Scientist: The target is a cation transporter from Lactococcus lactis, possibly just one domain of it: MVLTKISAKIEEMHCKKCQESIKQAISEVTGVVAVRTDSQIDVTQITYDSSILSYRDINNAVKLAGFKISYYFDNKVIK

The starting antibody Fv, numbered sequentially along each chain, is: VH: EVKLEESGGGLVQPGGSMKLSCATSGFTSSWPLFDWVRQSPEKGLEWVAEILSRNGKTATYYAESVKGRFTISRDDSKRRVYLQMNTLRAEDTGIYYCTGPNRYDDTIAYWGQGTLVTVSA VL: DVVMTQTPLSLPVSLGNQASISCRSSQSLLQSDAETFVHWYLQKPGQSPKLLIYKVSNRYSGVPDRFSGSGSGTDFTLKISRVEAEDLGVYFCSQSLLDPFTFGSGTKLEIK

Predicted structure:
């Protein structure tokens, strides 16, 4: 298991239901360990097992939920 | 072996409509996405539309330049992907490629041979 | 959208010599924890584009080892160590990190 953490800005994530929908969609992907959202600074943090998932799997889940990742923030590897 | 073959291109007047078809072979019905990409001398390679299907959900996405005018669809029973193009403009002229991802869904790996669409009075 | 800027737009080269093509993105494509989704395609005359290098430096199946890719952040490079006649055509870089996928304007590799 190789844990990877990414932090992303997801467009139009301002309502409570939108945050719950995004969290649910991302969490349903096998290999996602944690999803945290902070609507005040518009950041979603996703921790996943990068030995079985790629970033594209995360991006596709966000798109299917009706949202779009517009930016990624630099993060350090979580060991 | 994976193959993509486009058809349906040709000459059309501005404001007209055209439907492109892409025959897919060697793909399973579980491939998650297909894209249309077009190529013109003025704009080069330009992504046009995507159909994404995963876990029983399907969504479509469009470049801003074609949103509201183009519709991507797929029929897995016929192994085809379609692009319905309405209200065509001169700037839609180009070679249209049907494309598919590599096995790991990281990038476009498969391109059809392309079908030419010419929008001219 | 992420703009991918290629240089040069035309590259004349003698057979057997090295060729180097640059691609620059309008924003950083580097994520410290993620792979970089920058790719290279070759379009030979009269053909559709074909995948050459994916994720910066990985050669696609059947691609000779004289092709190599490198780079990070905003700056990416494709090198051909010994150009052969079959390498002629237009080379495109692309990114698939942020939607929509975007492509460079192309670099035409020519014999001279």
């Amino acid at each position: 298991m190789v844990l990877t953490k990414i932090s992303a800005k997801i467009e139009e994530m301002h309502c409570k239901k939108c945050q719950e929908s995004i969290k649910q969609a991302i969490s349903e992907v096998t290999g996602v360990v944690a999803v945290r959202t902070d609507s005040q600074i518009d950041v979603t943090q996703i921790t996943y097992d990068s030995s079985i998932l790629s970033y594209r799997d995360i991006n596709n889940a966000v798109k299917l939920a009706g949202f779009k990742i517009s930016y990624y923030f630099d993060n350090k590897v979580i060991k | 072996e994976v193959k993509l073959e486009e058809s349906g291109g040709g000459l059309v007047q501005p404001g007209g409509s055209m439907k492109l078809s892409c025959a897919t072979s060697g793909f399973t019905s579980s491939w998650p996405l297909f894209d249309w990409v077009r190529q013109s001398p003025e704009k080069g390679l330009e992504w046009v539309a995507e159909i994404l299907s995963r876990n029983g959900k399907t969504a479509t996405y469009y470049a801003e330049s074609v949103k509201g005018r183009f519709t991507i669809s797929r029929d897995d029973s016929k192994r085809r992907v379609y692009l319905q193009m309405n209200t065509l403009r001169a700037e839609d002229t180009g070679i249209y490629y049907c494309t598919g991802p590599n096995r790991y869904d990281d990038t476009i790996a498969y391109w059809g041979q392309g079908t030419l669409v010419t929008v001219s009075a | 959208d992420v703009v991918m800027t290629q240089t040069p737009l035309s590259l004349p080269v003698s057979l057997g010599n090295q060729a180097s093509i640059s691609c620059r993105s309008s924003q950083s494509l580097l994520q410290s924890d993620a792979e970089t989704f920058v790719h290279w395609y070759l379009q030979k005359p009269g053909q559709s584009p074909k995948l050459l290098i994916y994720k910066v430096s990985n050669r696609y199946s059947g691609v000779p080892d004289r092709f190599s890719g490198s780079g990070s952040g905003t700056d990416f490079t494709l090198k051909i160590s010994r150009v052969e006649a079959e390498d002629l055509g237009v080379y495109f870089c692309s990114q698939s990190l942020l939607d929509p996928f975007t492509f460079g304007s192309g670099t035409k590799l020519e014999i001279k």

Colleague: All structures and binding outcomes here come from computation, not from experiment.

Scientist: What happens with heavy Y104->S in CDR-H3 and light F37->Y in CDR-L1?

Colleague: The modelled interface improves, making this variant the current lead. Neither residue at heavy 104 holds a steady target contact. Light F37 packs against target Y55 and R56, whereas tyrosine, with its added hydroxyl, keeps only Y55. Light D33 also loses its packing on target T4, so the contacts don't explain the gain.

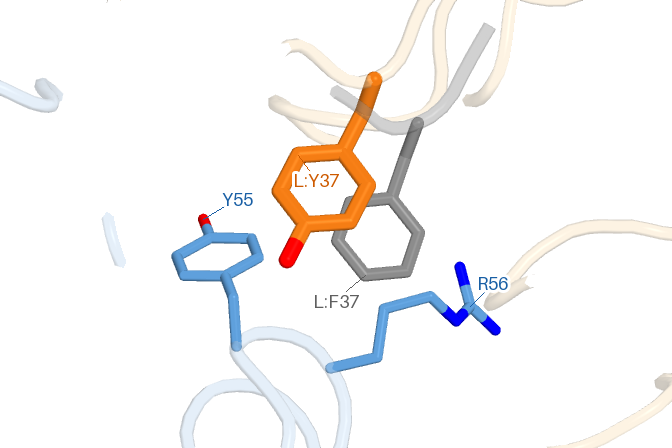
Light F37->Y beside target Y55 and R56, with the old side chain gray, the new one orange and target residues blue. These views use one predicted model apiece and draw its polar contacts as dashes; a bond that most other predictions lack is treated as absent in the text.

Scientist: And adding heavy A59->I in CDR-H2 with light D99->Q in CDR-L3?

Colleague: That is a far poorer predicted binder, with no reliable placement on the target. In the lead, heavy A59 grazes target L64, and light D99 forms a salt bridge with target K63. Glutamine lacks the charge for that bridge, though the bulkier isoleucine could also be responsible.

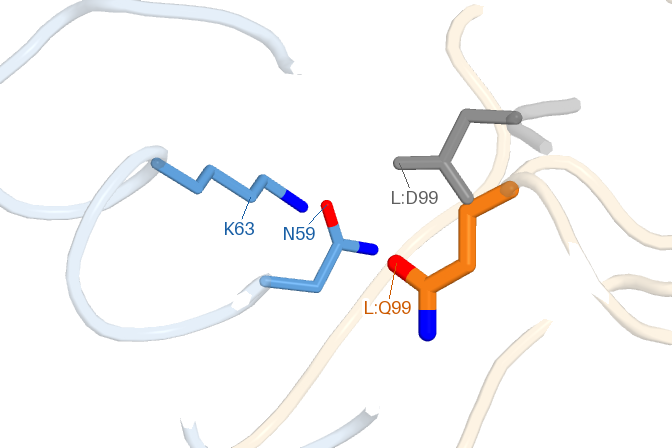
Light D99->Q with target N59 and K63.

Scientist: How about heavy D106->G in CDR-H3 with light V38->L in CDR-L1?

Colleague: Predicted affinity is much higher, and this becomes the current lead. Heavy 106 only brushes target R56 before and after, and light 38 has no steady contact either way. The gains lie elsewhere: heavy L52 packs on target K63, heavy Y61 hydrogen-bonds to the target F67 backbone, and the heavy S104 backbone bonds to target S54. Light L97 gives up its bond to target Y55 and its packing on Y72. Perhaps the flexible glycine or the larger leucine lets the loops settle differently, but their effects can't be separated.

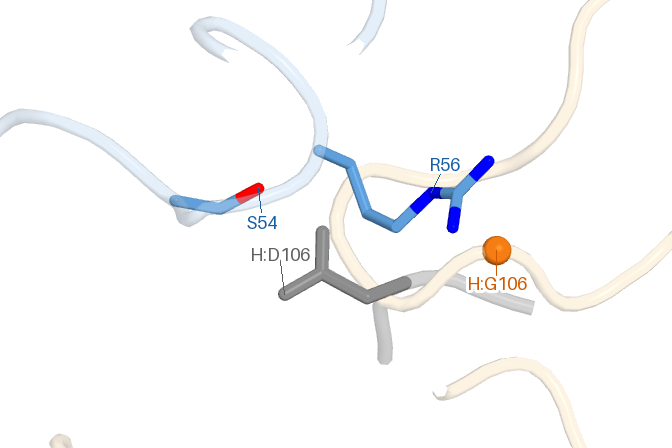
Heavy D106->G with target S54 and R56.

Scientist: On that lead, what do heavy A59->W and light Y37->M do?

Colleague: The modelled interaction gets much weaker, and the binding geometry is uncertain. In the lead, heavy A59 rests against target L64 and light Y37 against target Y55. Tryptophan may be too large for alanine's place, while methionine gives up an aromatic partner for Y55.

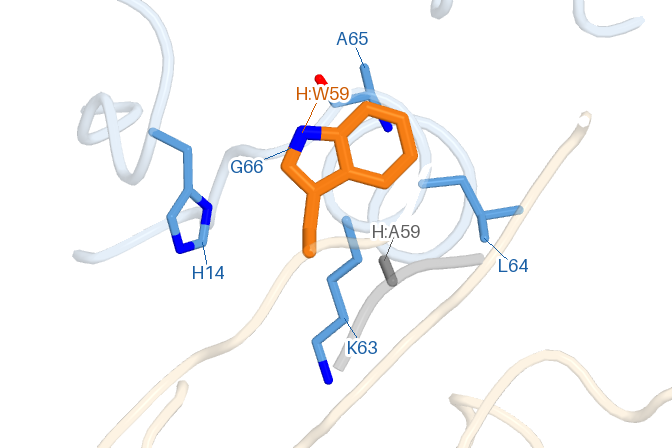
Heavy A59->W with target H14, K63, L64, A65 and G66.

Scientist: What about two CDR-L3 substitutions, light S96->T and D99->I?

Colleague: The modelled interface deteriorates sharply, leaving no dependable pose. The lead's light S96 makes backbone hydrogen bonds with target Y55 and R56, while light D99 bridges both R56 and K63 and hydrogen-bonds to N59. Isoleucine can supply none of aspartate's polar interactions, and threonine's branch might disturb the loop.

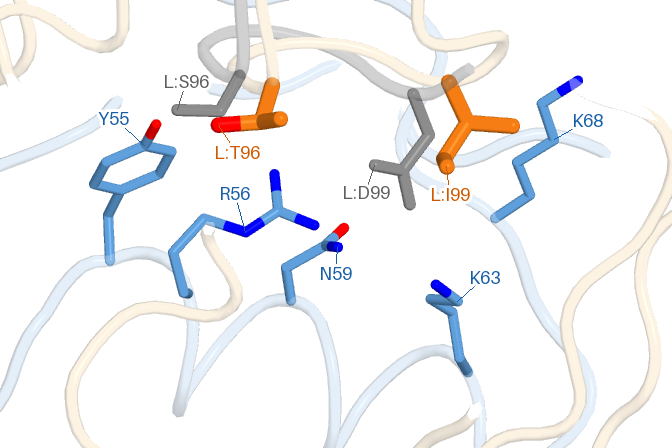
Light D99->I and S96->T, laid onto the lead's pose, with target Y55, R56, N59, K63 and K68.

Scientist: Suppose we take light Y37->N with light S96->R.

Colleague: Predicted affinity is far lower. Asparagine hardly reaches target Y55, where tyrosine packs. Arginine keeps the backbone bond to target R56 and packs against it, but loses the bond to Y55 and brings two positive charges together. Light L97 regains contacts with target Y55 and Y72, while light Q31 and L98 lose their packing on those residues, respectively. Repulsion and lost ring packing are both plausible causes.

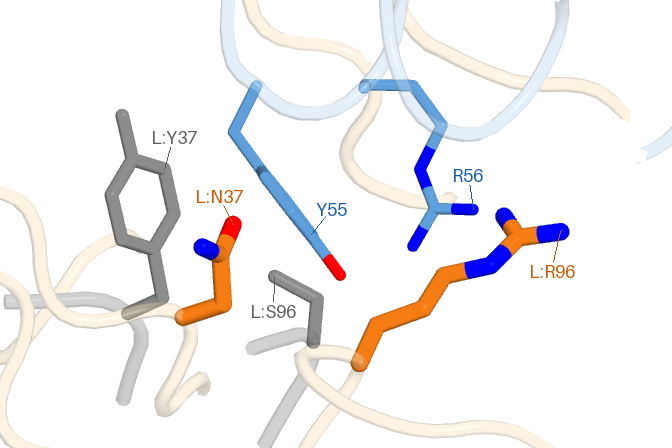
Light S96->R and Y37->N with target Y55 and R56.

Scientist: And light Y37->W together with light D99->L?

Colleague: This is a much poorer predicted binder, and its position on the target is unresolved. Tryptophan remains aromatic but may not fit against target Y55 as tyrosine does. Leucine is close to aspartate in shape, yet cannot form its salt bridges with target R56 and K63.

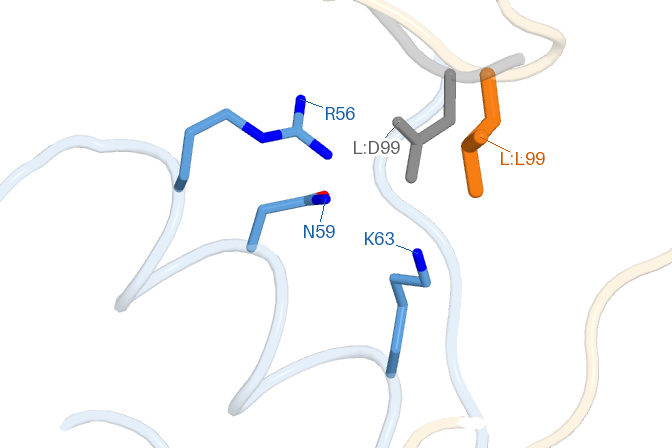
Light D99->L, overlaid on the lead's pose, with target R56, N59 and K63.

Scientist: How does heavy E50->S in CDR-H2 fare with light L97->R in CDR-L3?

Colleague: The modelled interaction weakens greatly. Heavy E50 forms a salt bridge with target K63, whereas the short, neutral serine makes no lasting contact. Light 97 goes from skimming target Y55, R56 and Y72 to a backbone bond with Y55. That bond apparently can't offset the lost bridge or the added positive charge near a basic surface.

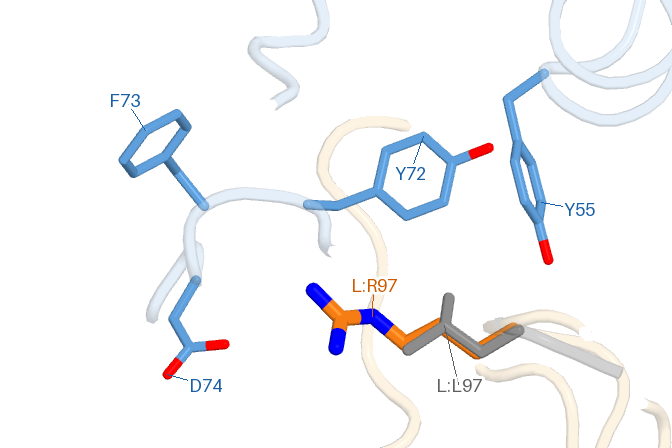
Light L97->R with target Y55, Y72, F73 and D74.

Scientist: What if light S96->R is paired with heavy L33->Y in CDR-H1?

Colleague: Predicted affinity falls a long way. Heavy 33 stays marginal, brushing target N60 as leucine and both R56 and N60 as tyrosine. Light R96 again loses the Y55 bond and sits close to the like-charged target R56. Light S32 trades its bond to the target K5 backbone for bonds to S7 and F73, and heavy Y61 loses its bond to target F67. Seeing the same charge conflict twice makes arginine suspect, without isolating it.

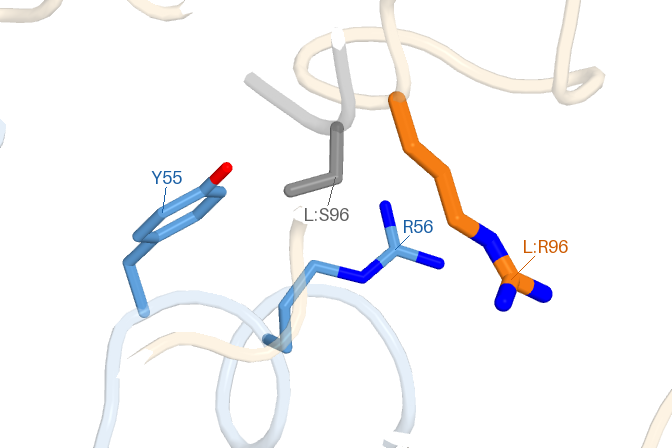
Light S96->R with target Y55 and R56.

Scientist: What comes of heavy L52->E in CDR-H2 with light S96->Y?

Colleague: The modelled interface deteriorates badly, and no trustworthy arrangement emerges. The lead's heavy L52 packs on target N60, K63 and L64. Glutamate might seem suited to the lysine, but it would put a charge against the hydrophobic L64. Tyrosine may also crowd the spot where light S96 approaches target Y55 and R56.

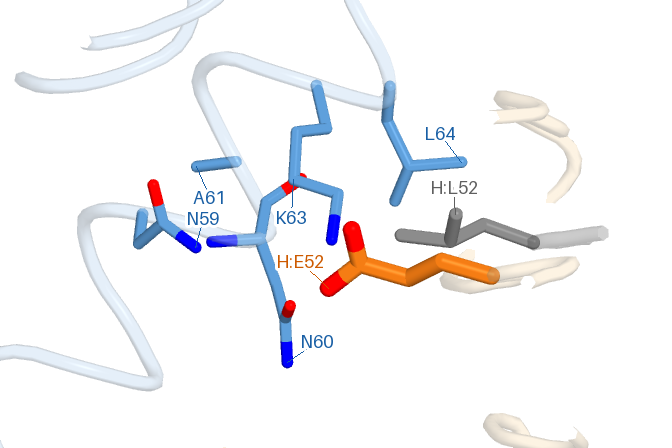
Heavy L52->E, placed on the lead's pose, with target N59, N60, A61, K63 and L64.

Scientist: And heavy R54->F in CDR-H2 with light D99->H?

Colleague: The variant is a far poorer predicted binder, without a credible docked position. Heavy R54 lies against target L64 in the lead, and a rigid ring may not reproduce that fit. Histidine at light 99 removes the negative charge between target R56 and K63, like every other replacement tried there.

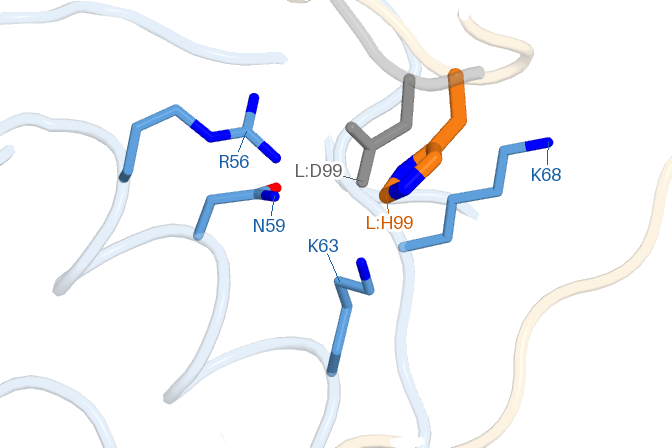
Light D99->H, superimposed on the lead's pose, with target R56, N59, K63 and K68.

Scientist: What do heavy S104->A and light L98->Y in CDR-L3 give?

Colleague: A much weaker modelled interaction. Tyrosine keeps leucine's packing on target Y71 and Y72, adds S70, and hydrogen-bonds to the Y72 backbone. However, heavy 104 loses its backbone bond to target S54, with alanine only grazing S54, Y55 and R56, and heavy Y61 loses its bond to target F67. The light-chain gains may come at the expense of the heavy chain's fit.

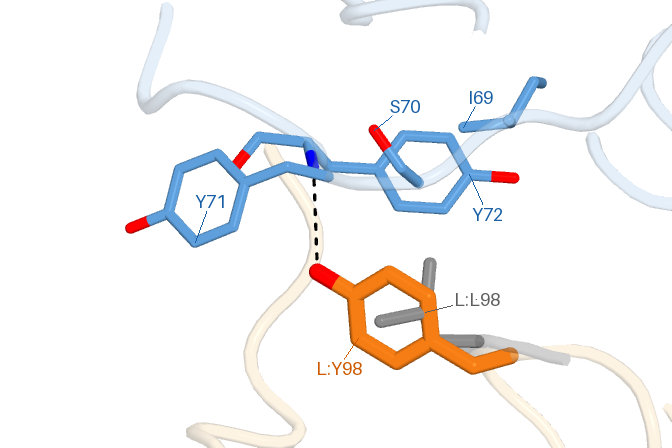
Light L98->Y with target I69, S70, Y71 and Y72.

Scientist: How about heavy P101->T in CDR-H3 with light Y37->F?

Colleague: Predicted affinity is markedly lower. Heavy 101 has no steady contact as either residue. Phenylalanine packs on target R56 as well as Y55, and heavy R103 gains a salt bridge with target D57 and a backbone bond to N60. Meanwhile heavy L52, heavy Y61 and light S32 lose their contacts with target K63, F67 and K5, respectively. Proline may help shape the loop, though the missing tyrosine hydroxyl could matter too.

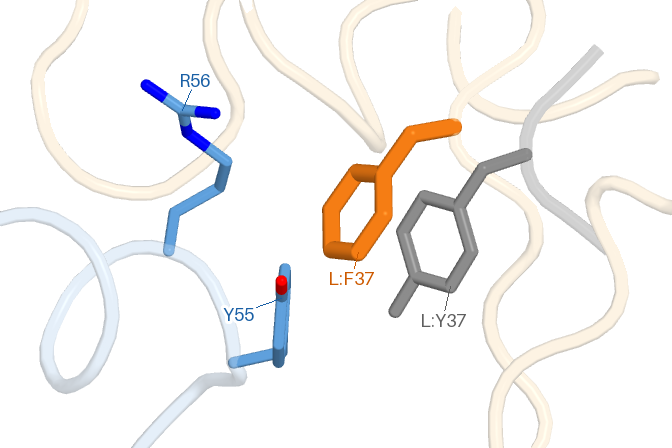
Light Y37->F with target Y55 and R56.

Scientist: And light D33->Y in CDR-L1 with light F101->P in CDR-L3?

Colleague: The modelled interface deteriorates greatly. Light D33 just skims target T4, Y48 and Y55, while tyrosine packs on N75, K76 and V77 near the target's C-terminus. Proline loses light F101's packing on target R56, although light Y37 picks up that residue. The bonds from light S32 to target K5 and light S96 to target Y55 also disappear. Contact at the edge seems a poor trade for these.

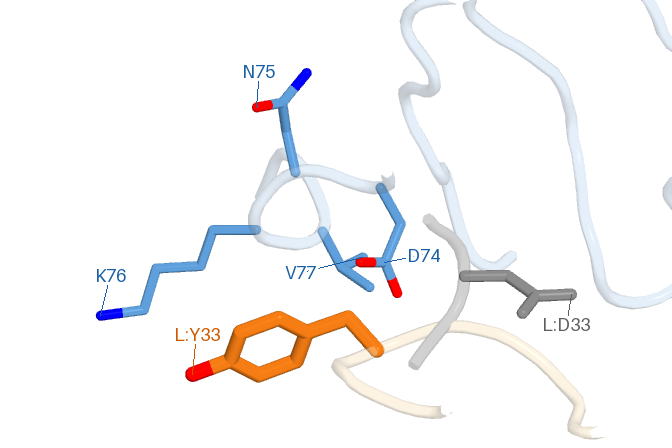
Light D33->Y with target D74, N75, K76 and V77, the old binder laid onto the new pose.

Scientist: What is the result of heavy E50->K with light L97->H?

Colleague: A far poorer predicted binder, whose pose is too uncertain to read. Lysine would turn the salt bridge from heavy 50 to target K63 into a meeting of like charges. Light L97 has only glancing contact with target Y55, R56 and Y72, so the charge reversal is the likelier cause.

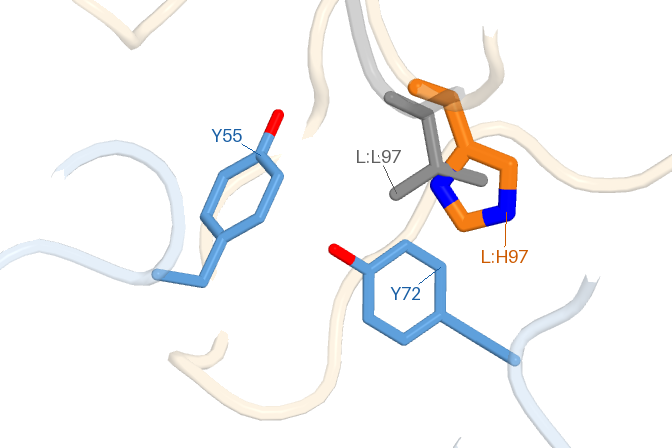
Light L97->H, set on the lead's pose, with target Y55 and Y72.

Scientist: What about heavy S104->N with light S96->Q?

Colleague: The modelled interaction gets far weaker, with no convincing placement. Both serines bond through backbone in the lead, heavy S104 with target S54 and light S96 with target Y55 and R56. The amides are polar too, but their extra size may prevent such a close approach.

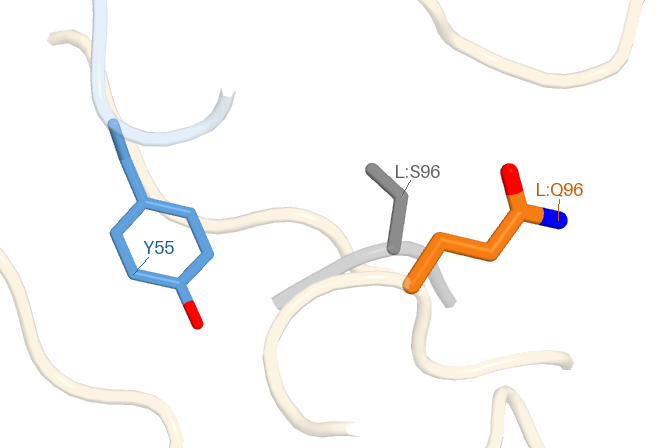
Light S96->Q with target Y55.

Scientist: And heavy S104->Y with light Y37->F?

Colleague: Predicted affinity is much lower, and the complex has no well-defined pose. This restores both starting residues at sites where the lead contacts target S54 and Y55. It supports keeping heavy S104 and light Y37 alongside heavy G106 and light L38, without showing which of the two matters more.

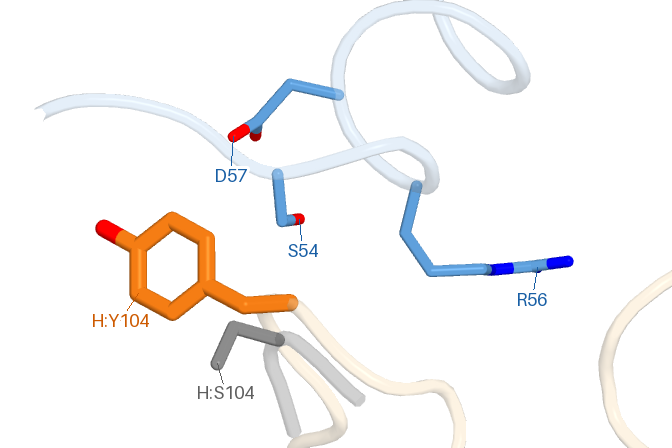
Heavy S104->Y with target S54, R56 and D57.

Scientist: Which design is best overall?

Colleague: The one carrying heavy Y104->S and D106->G with light F37->Y and V38->L. It is a far better predicted binder than the start, though confidence in its interface is only moderate: VH: EVKLEESGGGLVQPGGSMKLSCATSGFTSSWPLFDWVRQSPEKGLEWVAEILSRNGKTATYYAESVKGRFTISRDDSKRRVYLQMNTLRAEDTGIYYCTGPNRSDGTIAYWGQGTLVTVSA VL: DVVMTQTPLSLPVSLGNQASISCRSSQSLLQSDAETYLHWYLQKPGQSPKLLIYKVSNRYSGVPDRFSGSGSGTDFTLKISRVEAEDLGVYFCSQSLLDPFTFGSGTKLEIK

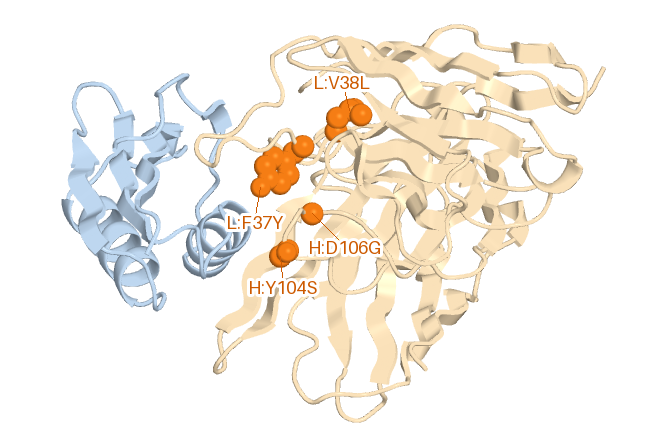
The final complex, with the target pale blue, the binder pale orange and side chains that differ from the start as orange spheres.

Scientist: So what does this target want from a binder?

Colleague: The predictions favor acidic side chains facing the target helix that carries R56 and K63: light D99 bridges both, and heavy E50 bridges K63. They favor packing by heavy L52, R54 and a small A59 around target L64, with framework heavy Y61 bonding to the backbone of target K63 and F67. On the light chain, Y37 and Q31 pack on target Y55, F101 on R56, and L98 on the strand residues Y71 and Y72. Serine suits the backbone bonds at light 96 and heavy 104, and heavy G106 with light L38 seems to help indirectly.

The modelled results argue against removing either acid, placing positive charge near target R56 or K63, enlarging those serines or heavy A59, and trading central contacts for peripheral ones. Because every variant changes two residues, these preferences for individual positions remain inferences.